# A nanobody against a bacterial polymerase beta nucleotidyltransferase domain-containing protein

The nanobody covers a helical face of this bacterial protein, with exposed methionine, tryptophan and tyrosine side chains, along with the neighbouring strand and loops.

Target: MVAQEIRDIVSRFVEVVASRGIHIDKTMLYGSFATGTQTPDSDLDIAVISCDFGRDRYTEGKMLMQIAWRIDSRLHPVPVSIDSYMNDTWIPLIYEIREHGVEVS

Starting nanobody: QVQLQESGGGLVQPGGSLRLSCAASGFTEDILALRWYRQAPGEEREFVAFIPSFDDTTNYADSVKGRFTISRDNGKNTLYLQMNSLKPEDTAVYFCVAWLAFGGTSWGQGTQVTVSS

Here is the predicted structure of the unmutated complex.
């Protein structure tokens, strides 16, 4: 169970992302906060899955980071296309998100 | 692939100063933010400072505010941490960390800072 504080932070982040016109298909918390092994300074690893991602990952990642930076310094977002999330399960990052991630927001 | 190498650590007396450097090499255009973390023996890693690659807005842990300054050399892929008014509790291995646009992080090997009389 992900703590309410973390869910609130993610909700604020997701709200700003959506306000920029990004269609969010799914938001997945992964890493130590998803497995309950976090410390106070652990990264808050968030995958934003969207049909609008996949064209320019650098620009997409930069945009997410610019939003995240202003909300909580632990937020480390990654843009993931819906196609990659569904089909690229051989990629270690996608595998971790799917197998050990927790859907939030 | 991004490689990070810290330098500038050492032994210093309380109240002294050190300047840490972190040289980034490899696919450095993937870097969206650079951070300093530290870890004292037997303790968990602690965030120290953060600077994004796309502007100069910085953030610091409360324990170092006013004493430490993070900066970067835009033309040389080098991150700095100026540490002033050092205290024994600043003793730790200091790590440079890059947050990457394609996901994931890259960590340096660390540089030891020891503050002792």
């Amino acid at each position: 169970m992900v703590a309410q504080e973390i869910r609130d932070i993610v909700s604020r982040f997701v709200e700003v992302v959506a306000s920029r016109g990004i269609h969010i298909d799914k938001t997945m918390l992964y890493g130590s906060f998803a497995t309950g092994t976090q410390t106070p300074d652990s990264d808050l690893d968030i995958a934003v899955i969207s049909c609008d991602f996949g064209r320019d990952r650098y620009t997409e990642g930069k945009m997410l980071m610019q939003i995240a930076w202003r909300i909580d310094s632990r937020l480390h977002p990654v843009p993931v296309s819906i196609d990659s999330y569904m089909n690229d399960t051989w990629i270690p990052l996608i595998y971790e998100i799917r197998e050990h991630g927790v859907e939030v927001s | 692939q991004v490689q990070l190498q810290e330098s500038g650590g050492g032994l210093v007396q309380p109240g002294g100063s050190l300047r840490l450097s972190c040289a980034a090499s490899g696919f450095t255009e993937d870097i969206l933010a650079l951070r300093w973390y530290r870890q004292a023996p037997g303790e968990e890693r602690e965030f120290v400072a953060f600077i994004p690659s796309f502007d100069d807005t910085t953030n610091y842990a409360d324990s170092v505010k006013g004493r430490f300054t993070i900066s970067r050399d835009n033309g040389k892929n080098t991150l700095y941490l100026q540490m002033n008014s050092l205290k024994p509790e600043d003793t730790a291995v200091y790590f440079c960390v890059a947050w990457l646009a394609f996901g994931g992080t890259s960590w340096g090997q660390g540089t030891q800072v020891t503050v002792s009389s």

Residues are numbered sequentially along each chain, not by an antibody scheme. All structures and effects described here are computed predictions, assessed at the interface rather than measured. Each mutant is built on, and compared with, the best design so far, called the reference.

## CDR2 and the target helix

Phe50Trp and Asn59Leu alter two CDR2 residues that lie against target Trp69, with Phe50 also touching Met65. Predicted binding is essentially unchanged, and the starting design remains the reference. Trp50 keeps the same partners, while Leu59 leaves Trp69 and only grazes target Ser73.

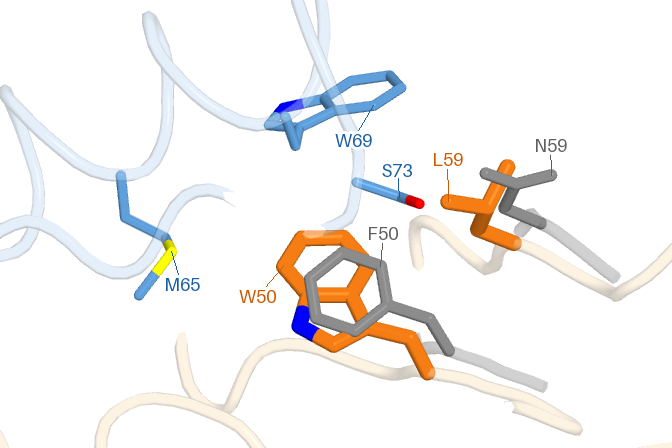
Phe50Trp and Asn59Leu beside target Met65, Trp69 and Ser73, with old side chains in gray, new ones in orange and target residues in blue. Dashes in these pictures mark polar contacts in a single prediction; the text follows the consensus of the predictions, so the two can differ.

Phe50Met alone replaces the ring that contacts target Met65 and Trp69. Predicted binding is improved, and this mutant becomes the reference. Met50 touches Trp69 and Ser73, while binder Ala33 and Thr57 gain a contact and a backbone hydrogen bond, respectively, with Trp69. A slimmer side chain may let its neighbours settle around the tryptophan.

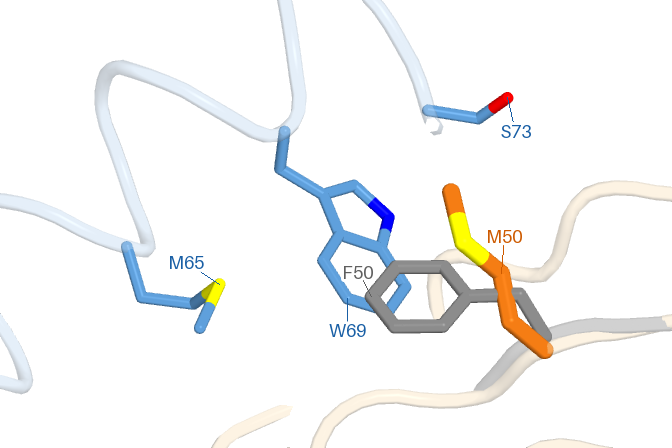
Phe50Met with target Met65, Trp69 and Ser73.

## CDR3, the strand and nearby positions

Asp55Ser changes a CDR2 residue with no stable target contact. It comes with Ala101Val and Phe102Gly in CDR3, where the old residues touch target Tyr58 and Arg57, respectively. The mutant falls behind in the prediction and is dropped. Val101 reaches both residues, but Gly102 only skims the surface, and binder Leu32, Ala33 and Met50 lose contacts. No single substitution can be blamed.

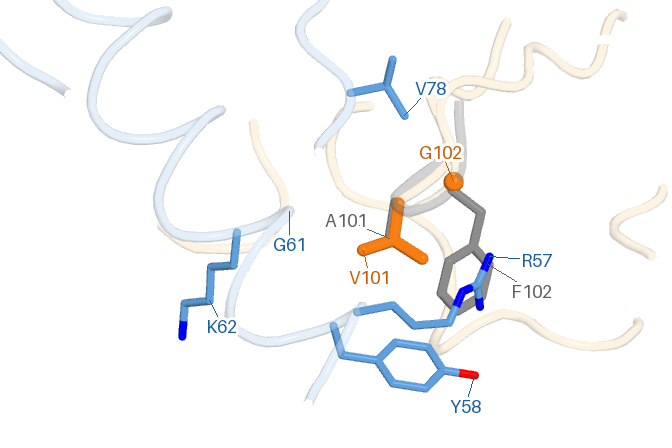
Ala101Val and Phe102Gly near target Arg57, Tyr58 and Val78.

Arg35Asn shortens a CDR1 side chain that hydrogen-bonds to the backbone of target Ser73. It is predicted to impair binding severely and is not kept. The nanobody can no longer be placed reliably, plausibly because asparagine is too short to make that bond.

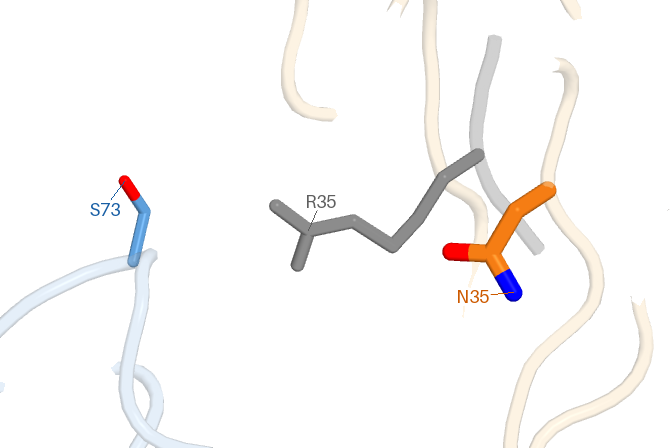
Arg35Asn with target Ser73.

Trp99Tyr is paired with Phe102Ser. Binder Trp99 spans target Asp43, Met65, Arg74, Leu75 and His76, while Phe102 rests against Arg57. Predicted binding is reduced, so the reference stands. Tyr99 hydrogen-bonds to Asp43 and keeps His76, and binder Arg35 gains a salt bridge to Asp43. These polar gains apparently cannot repay the packing lost at both positions.

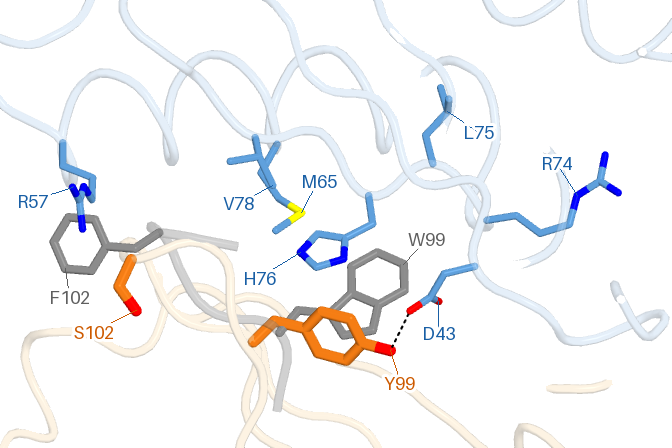
Trp99Tyr and Phe102Ser with target Asp43, Arg57, Met65 and His76.

Met50Phe and Pro52Leu change two contacts with target Trp69, and Trp99Arg replaces the broad ring between helix and strand. This mutant comes out far behind in the prediction and is discarded. With no dependable placement, contacts cannot explain the result, although Phe50 is already known to fare worse than methionine.

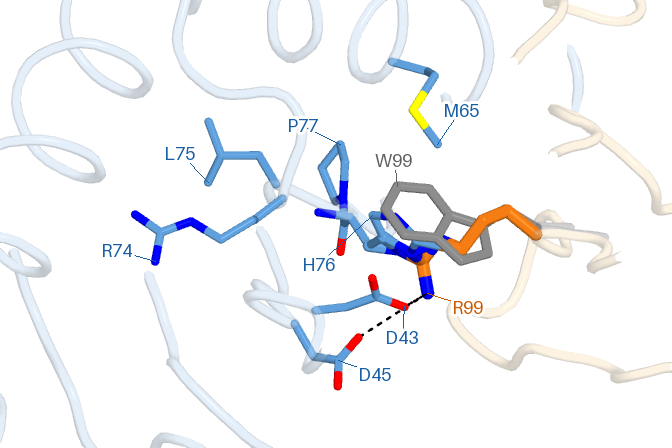
Trp99Arg with target Asp43, Met65, Arg74, Leu75 and His76.

Asp55Ser now appears alone, at a position with no lasting target contact. It is predicted to diminish binding and is not retained. Ser55 makes no contact either, yet binder Ala33, Met50 and Thr57 lose the interactions gained with Phe50Met, while Asn59 engages target Trp69 and Ser73. The effect seems indirect, perhaps through loop shape.

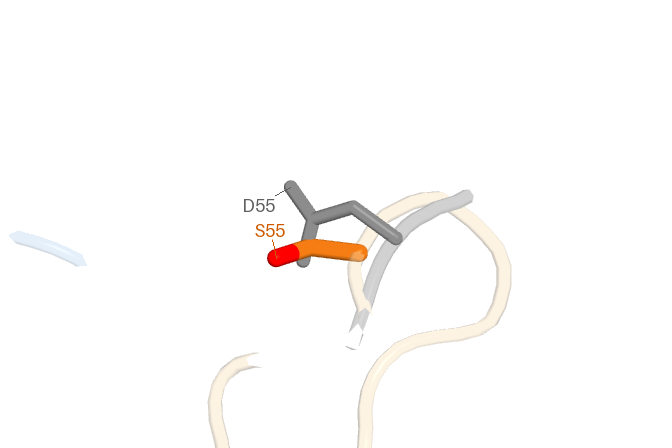
Asp55Ser, with no target residue close enough to be drawn.

Ser53Asp alters a CDR2 residue that brushes target Tyr58, and Trp99Leu shrinks the side chain stretching from Met65 to His76. Predicted binding is sharply reduced, and neither is kept. Leu99 holds only His76, Asp53 stays peripheral, and binder Phe54 loses target Lys62. The lost tryptophan surface is a likely cost, despite a new salt bridge from binder Arg35 to Asp43.

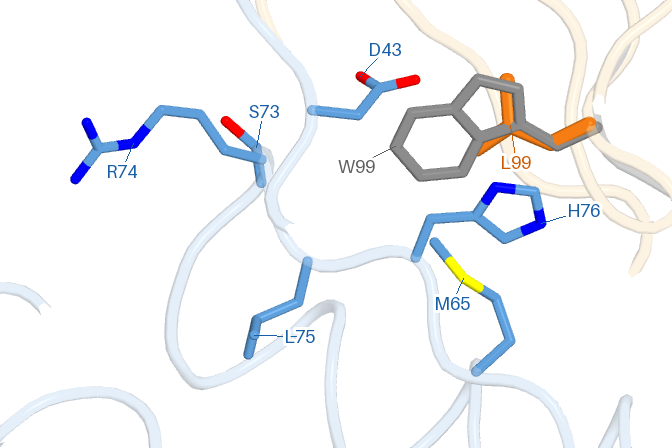
Trp99Leu with target Asp43, Met65, Arg74, Leu75 and His76.

Met50His and Phe102Ser replace residues touching target Trp69 and Ser73, and target Arg57, respectively. Predicted binding is about the same, leaving the reference in place. His50 keeps Trp69, Ser102 makes only glancing contacts, and binder Asp30 gains target Tyr58. Unless the substitutions offset each other, the ring at 102 is dispensable here.

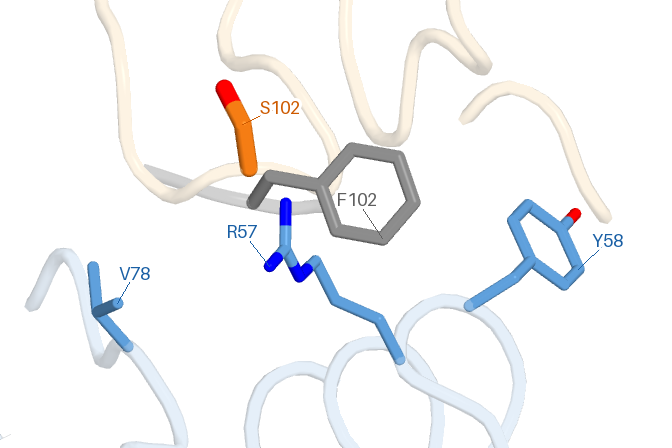
Phe102Ser near target Arg57, Tyr58 and Val78.

## The helix face and strand edge

Phe54Leu removes a CDR2 ring lying across target Lys62, Met65 and Gln66. With it come Leu100Ile, where the CDR3 leucine grazes target His76, and Phe102Trp, beside Arg57. The set is predicted to impair binding greatly and is dropped. The complex has no reliable arrangement, so the cause remains unresolved.

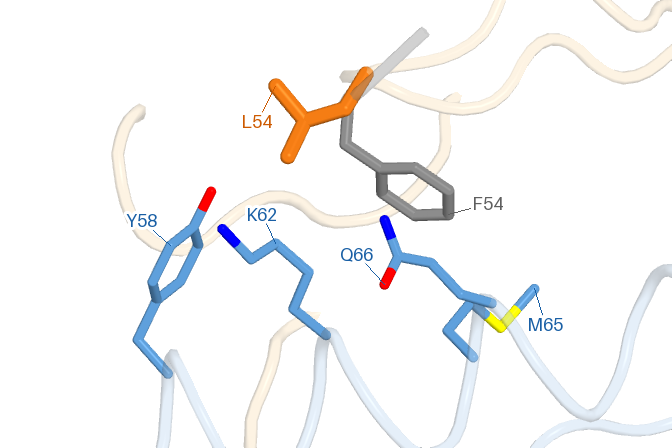
Phe54Leu with target Tyr58, Lys62, Met65 and Gln66.

Pro52Leu and Leu100Tyr change a proline against target Trp69 and the leucine just reaching His76. The pair is predicted to boost binding and forms the new reference. Leu52 touches both Met65 and Trp69, and Tyr100 makes a backbone hydrogen bond with His76. These gains seem to outweigh the losses, which include binder Tyr37's hydrogen bond to target Asp43.

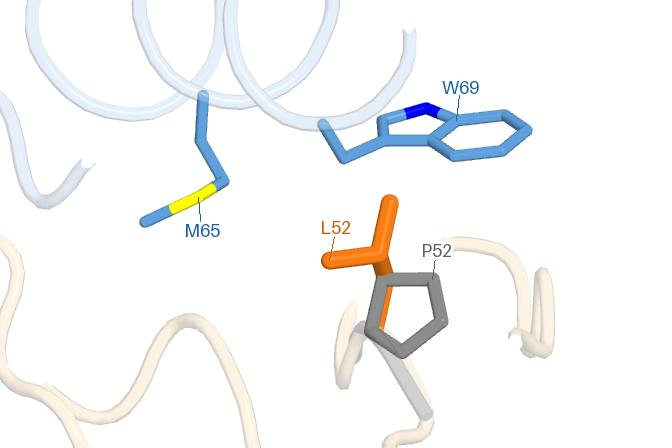
Pro52Leu with target Met65 and Trp69.

Asp55Ser, Thr57Gly and Ala101Val come together. In the reference, binder Asp55 skims target Gln66, Thr57 contacts Trp69, and Ala101 contacts Tyr58. The mutant comes out ahead in the prediction, and all three are carried forward. Val101 adds target Gly61, binder Asn59 hydrogen-bonds to the Trp69 backbone, and framework Phe47 reaches Ser73. Gly57 may make room for a closer fit, but credit belongs to the set, since Asp55Ser alone was unfavourable earlier.

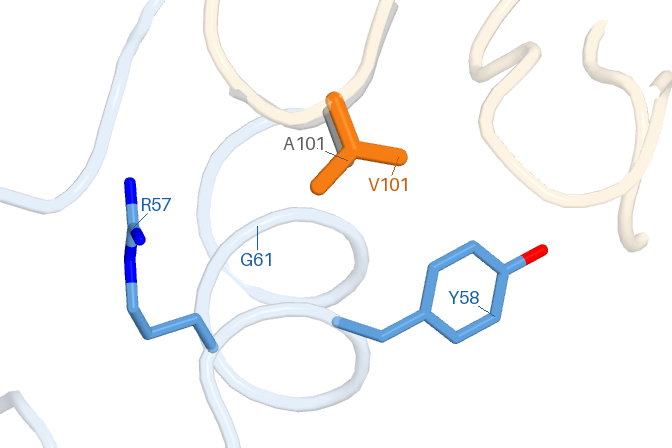
Ala101Val with target Arg57, Tyr58 and Gly61.

## Around target Met65 and Trp69

Leu52Val trims the binder side chain bridging target Met65 and Trp69. Predicted binding is effectively unchanged, and leucine stays. Val52 keeps only Trp69, while binder Met50 and Asn59 pick up target Ser73. Reaching Met65 from here appears optional.

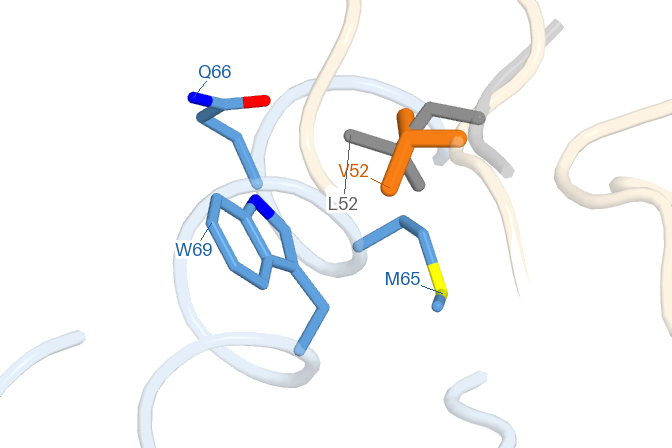
Leu52Val with target Met65, Gln66 and Trp69.

Phe54Gln puts a polar side chain in place of the ring over target Lys62, Met65 and Gln66, while Gly104Leu enlarges a CDR3 residue at the fringe of His76. Predicted binding drops steeply, and the mutant is set aside. Gln54 only brushes Lys62, and Leu104 adds no firm contact. Lost helix coverage is a plausible cause, though losing the glycine may also matter.

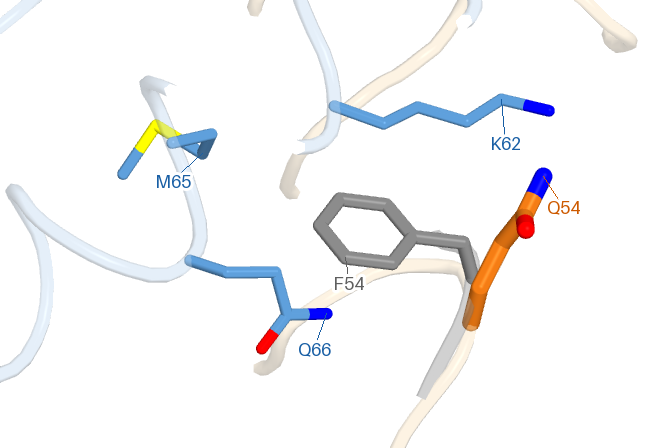
Phe54Gln with target Lys62, Met65 and Gln66.

Leu52Pro returns the residue against target Met65 and Trp69 to its original identity. Predicted binding is reduced, so leucine is retained. Pro52 touches only Trp69, but so does the tolerated valine. Proline's backbone constraint may therefore matter more than the missing Met65 contact.

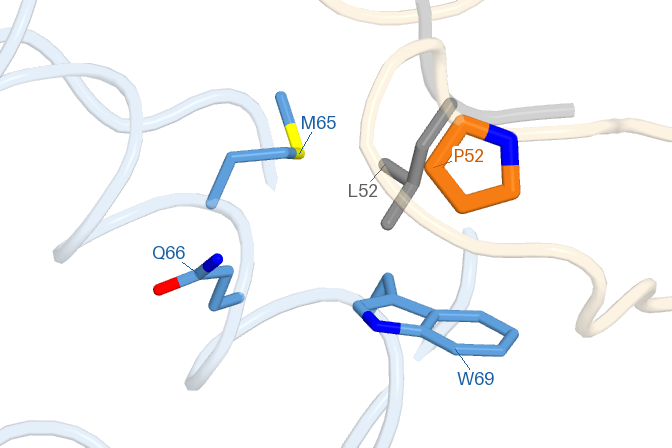
Leu52Pro with target Met65, Gln66 and Trp69.

Gly57Leu and Gly104Met add side chains where the binder only grazes target Trp69 and His76, respectively. They are predicted to diminish binding greatly and are not kept. Leu57 now contacts Trp69, but binder Phe54 loses Met65, and Met104 remains marginal. Added bulk or lost glycine flexibility could be responsible.

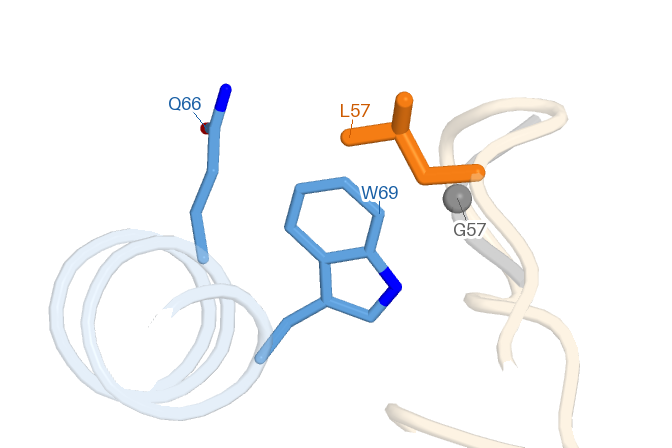
Gly57Leu with target Gln66 and Trp69.

Ile31Tyr changes a CDR1 residue with no persistent target contact, and Gly57Ile fills the space beside target Trp69. The mutant lands far behind in the prediction, and the reference holds. Tyr31 finds no partner. Ile57 meets Trp69, but binder Phe54 again loses Met65, and Asn59 loses its hydrogen bond. This repeated pattern suggests that bulk at binder position 57 displaces CDR2.

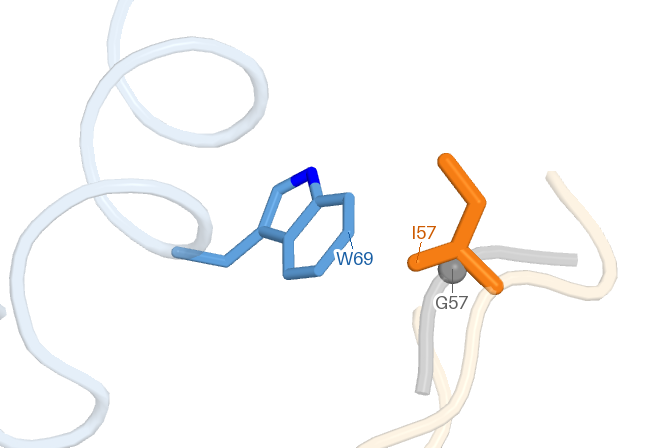
Gly57Ile with target Trp69.

## CDR3 across helix and strand

Trp99Arg, Tyr100Gly and Phe102Gly replace the ring spanning target Met65 to His76, the residue bonded to His76 through backbone, and the ring against Arg57 and Tyr58. Predicted binding is strongly reduced, and the mutant is dropped. Arg99 forms a salt bridge with Asp43 and a hydrogen bond with His76, but gives up Met65, Arg74 and Leu75. Both glycines make only faint contact. Charge pairing seems a poor replacement for so much aromatic surface.

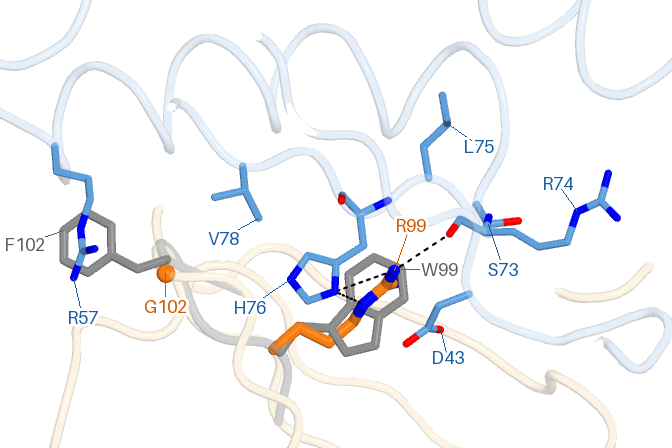
Trp99Arg and Phe102Gly with target Asp43, Arg57, Arg74 and His76.

## The resulting interface

The best design carries Phe50Met, Pro52Leu, Asp55Ser, Thr57Gly, Leu100Tyr and Ala101Val. Its predicted binding is greatly improved over the start, and its interface is modelled with confidence.

Final nanobody: QVQLQESGGGLVQPGGSLRLSCAASGFTEDILALRWYRQAPGEEREFVAMILSFSDGTNYADSVKGRFTISRDNGKNTLYLQMNSLKPEDTAVYFCVAWYVFGGTSWGQGTQVTVSS

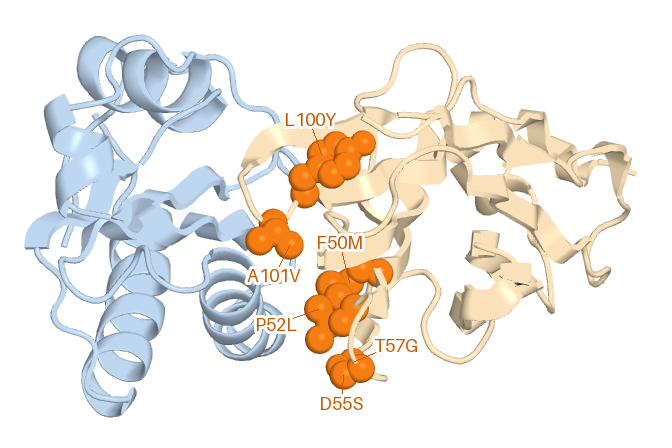
The final complex, with the target pale blue, the binder pale orange and side chains that differ from the start shown as orange spheres.

The predictions favor nonpolar coverage of target Met65 and Trp69, with methionine at binder position 50, leucine or valine at 52 and phenylalanine at 54. They favor Arg35 reaching the target Ser73 backbone, and Trp99 spanning helix and strand. Binder Gly57, Tyr100 and Val101 belong to favourable combinations, while position 102 appears more tolerant.

The predictions argue against shortening Arg35 to asparagine or restoring proline at 52. Replacing Trp99 or Phe54, or adding bulk at binder positions 57 or 104, also fares poorly, though each is tested only alongside other substitutions. New polar bonds to target Asp43 do not rescue any mutant that gives up Trp99.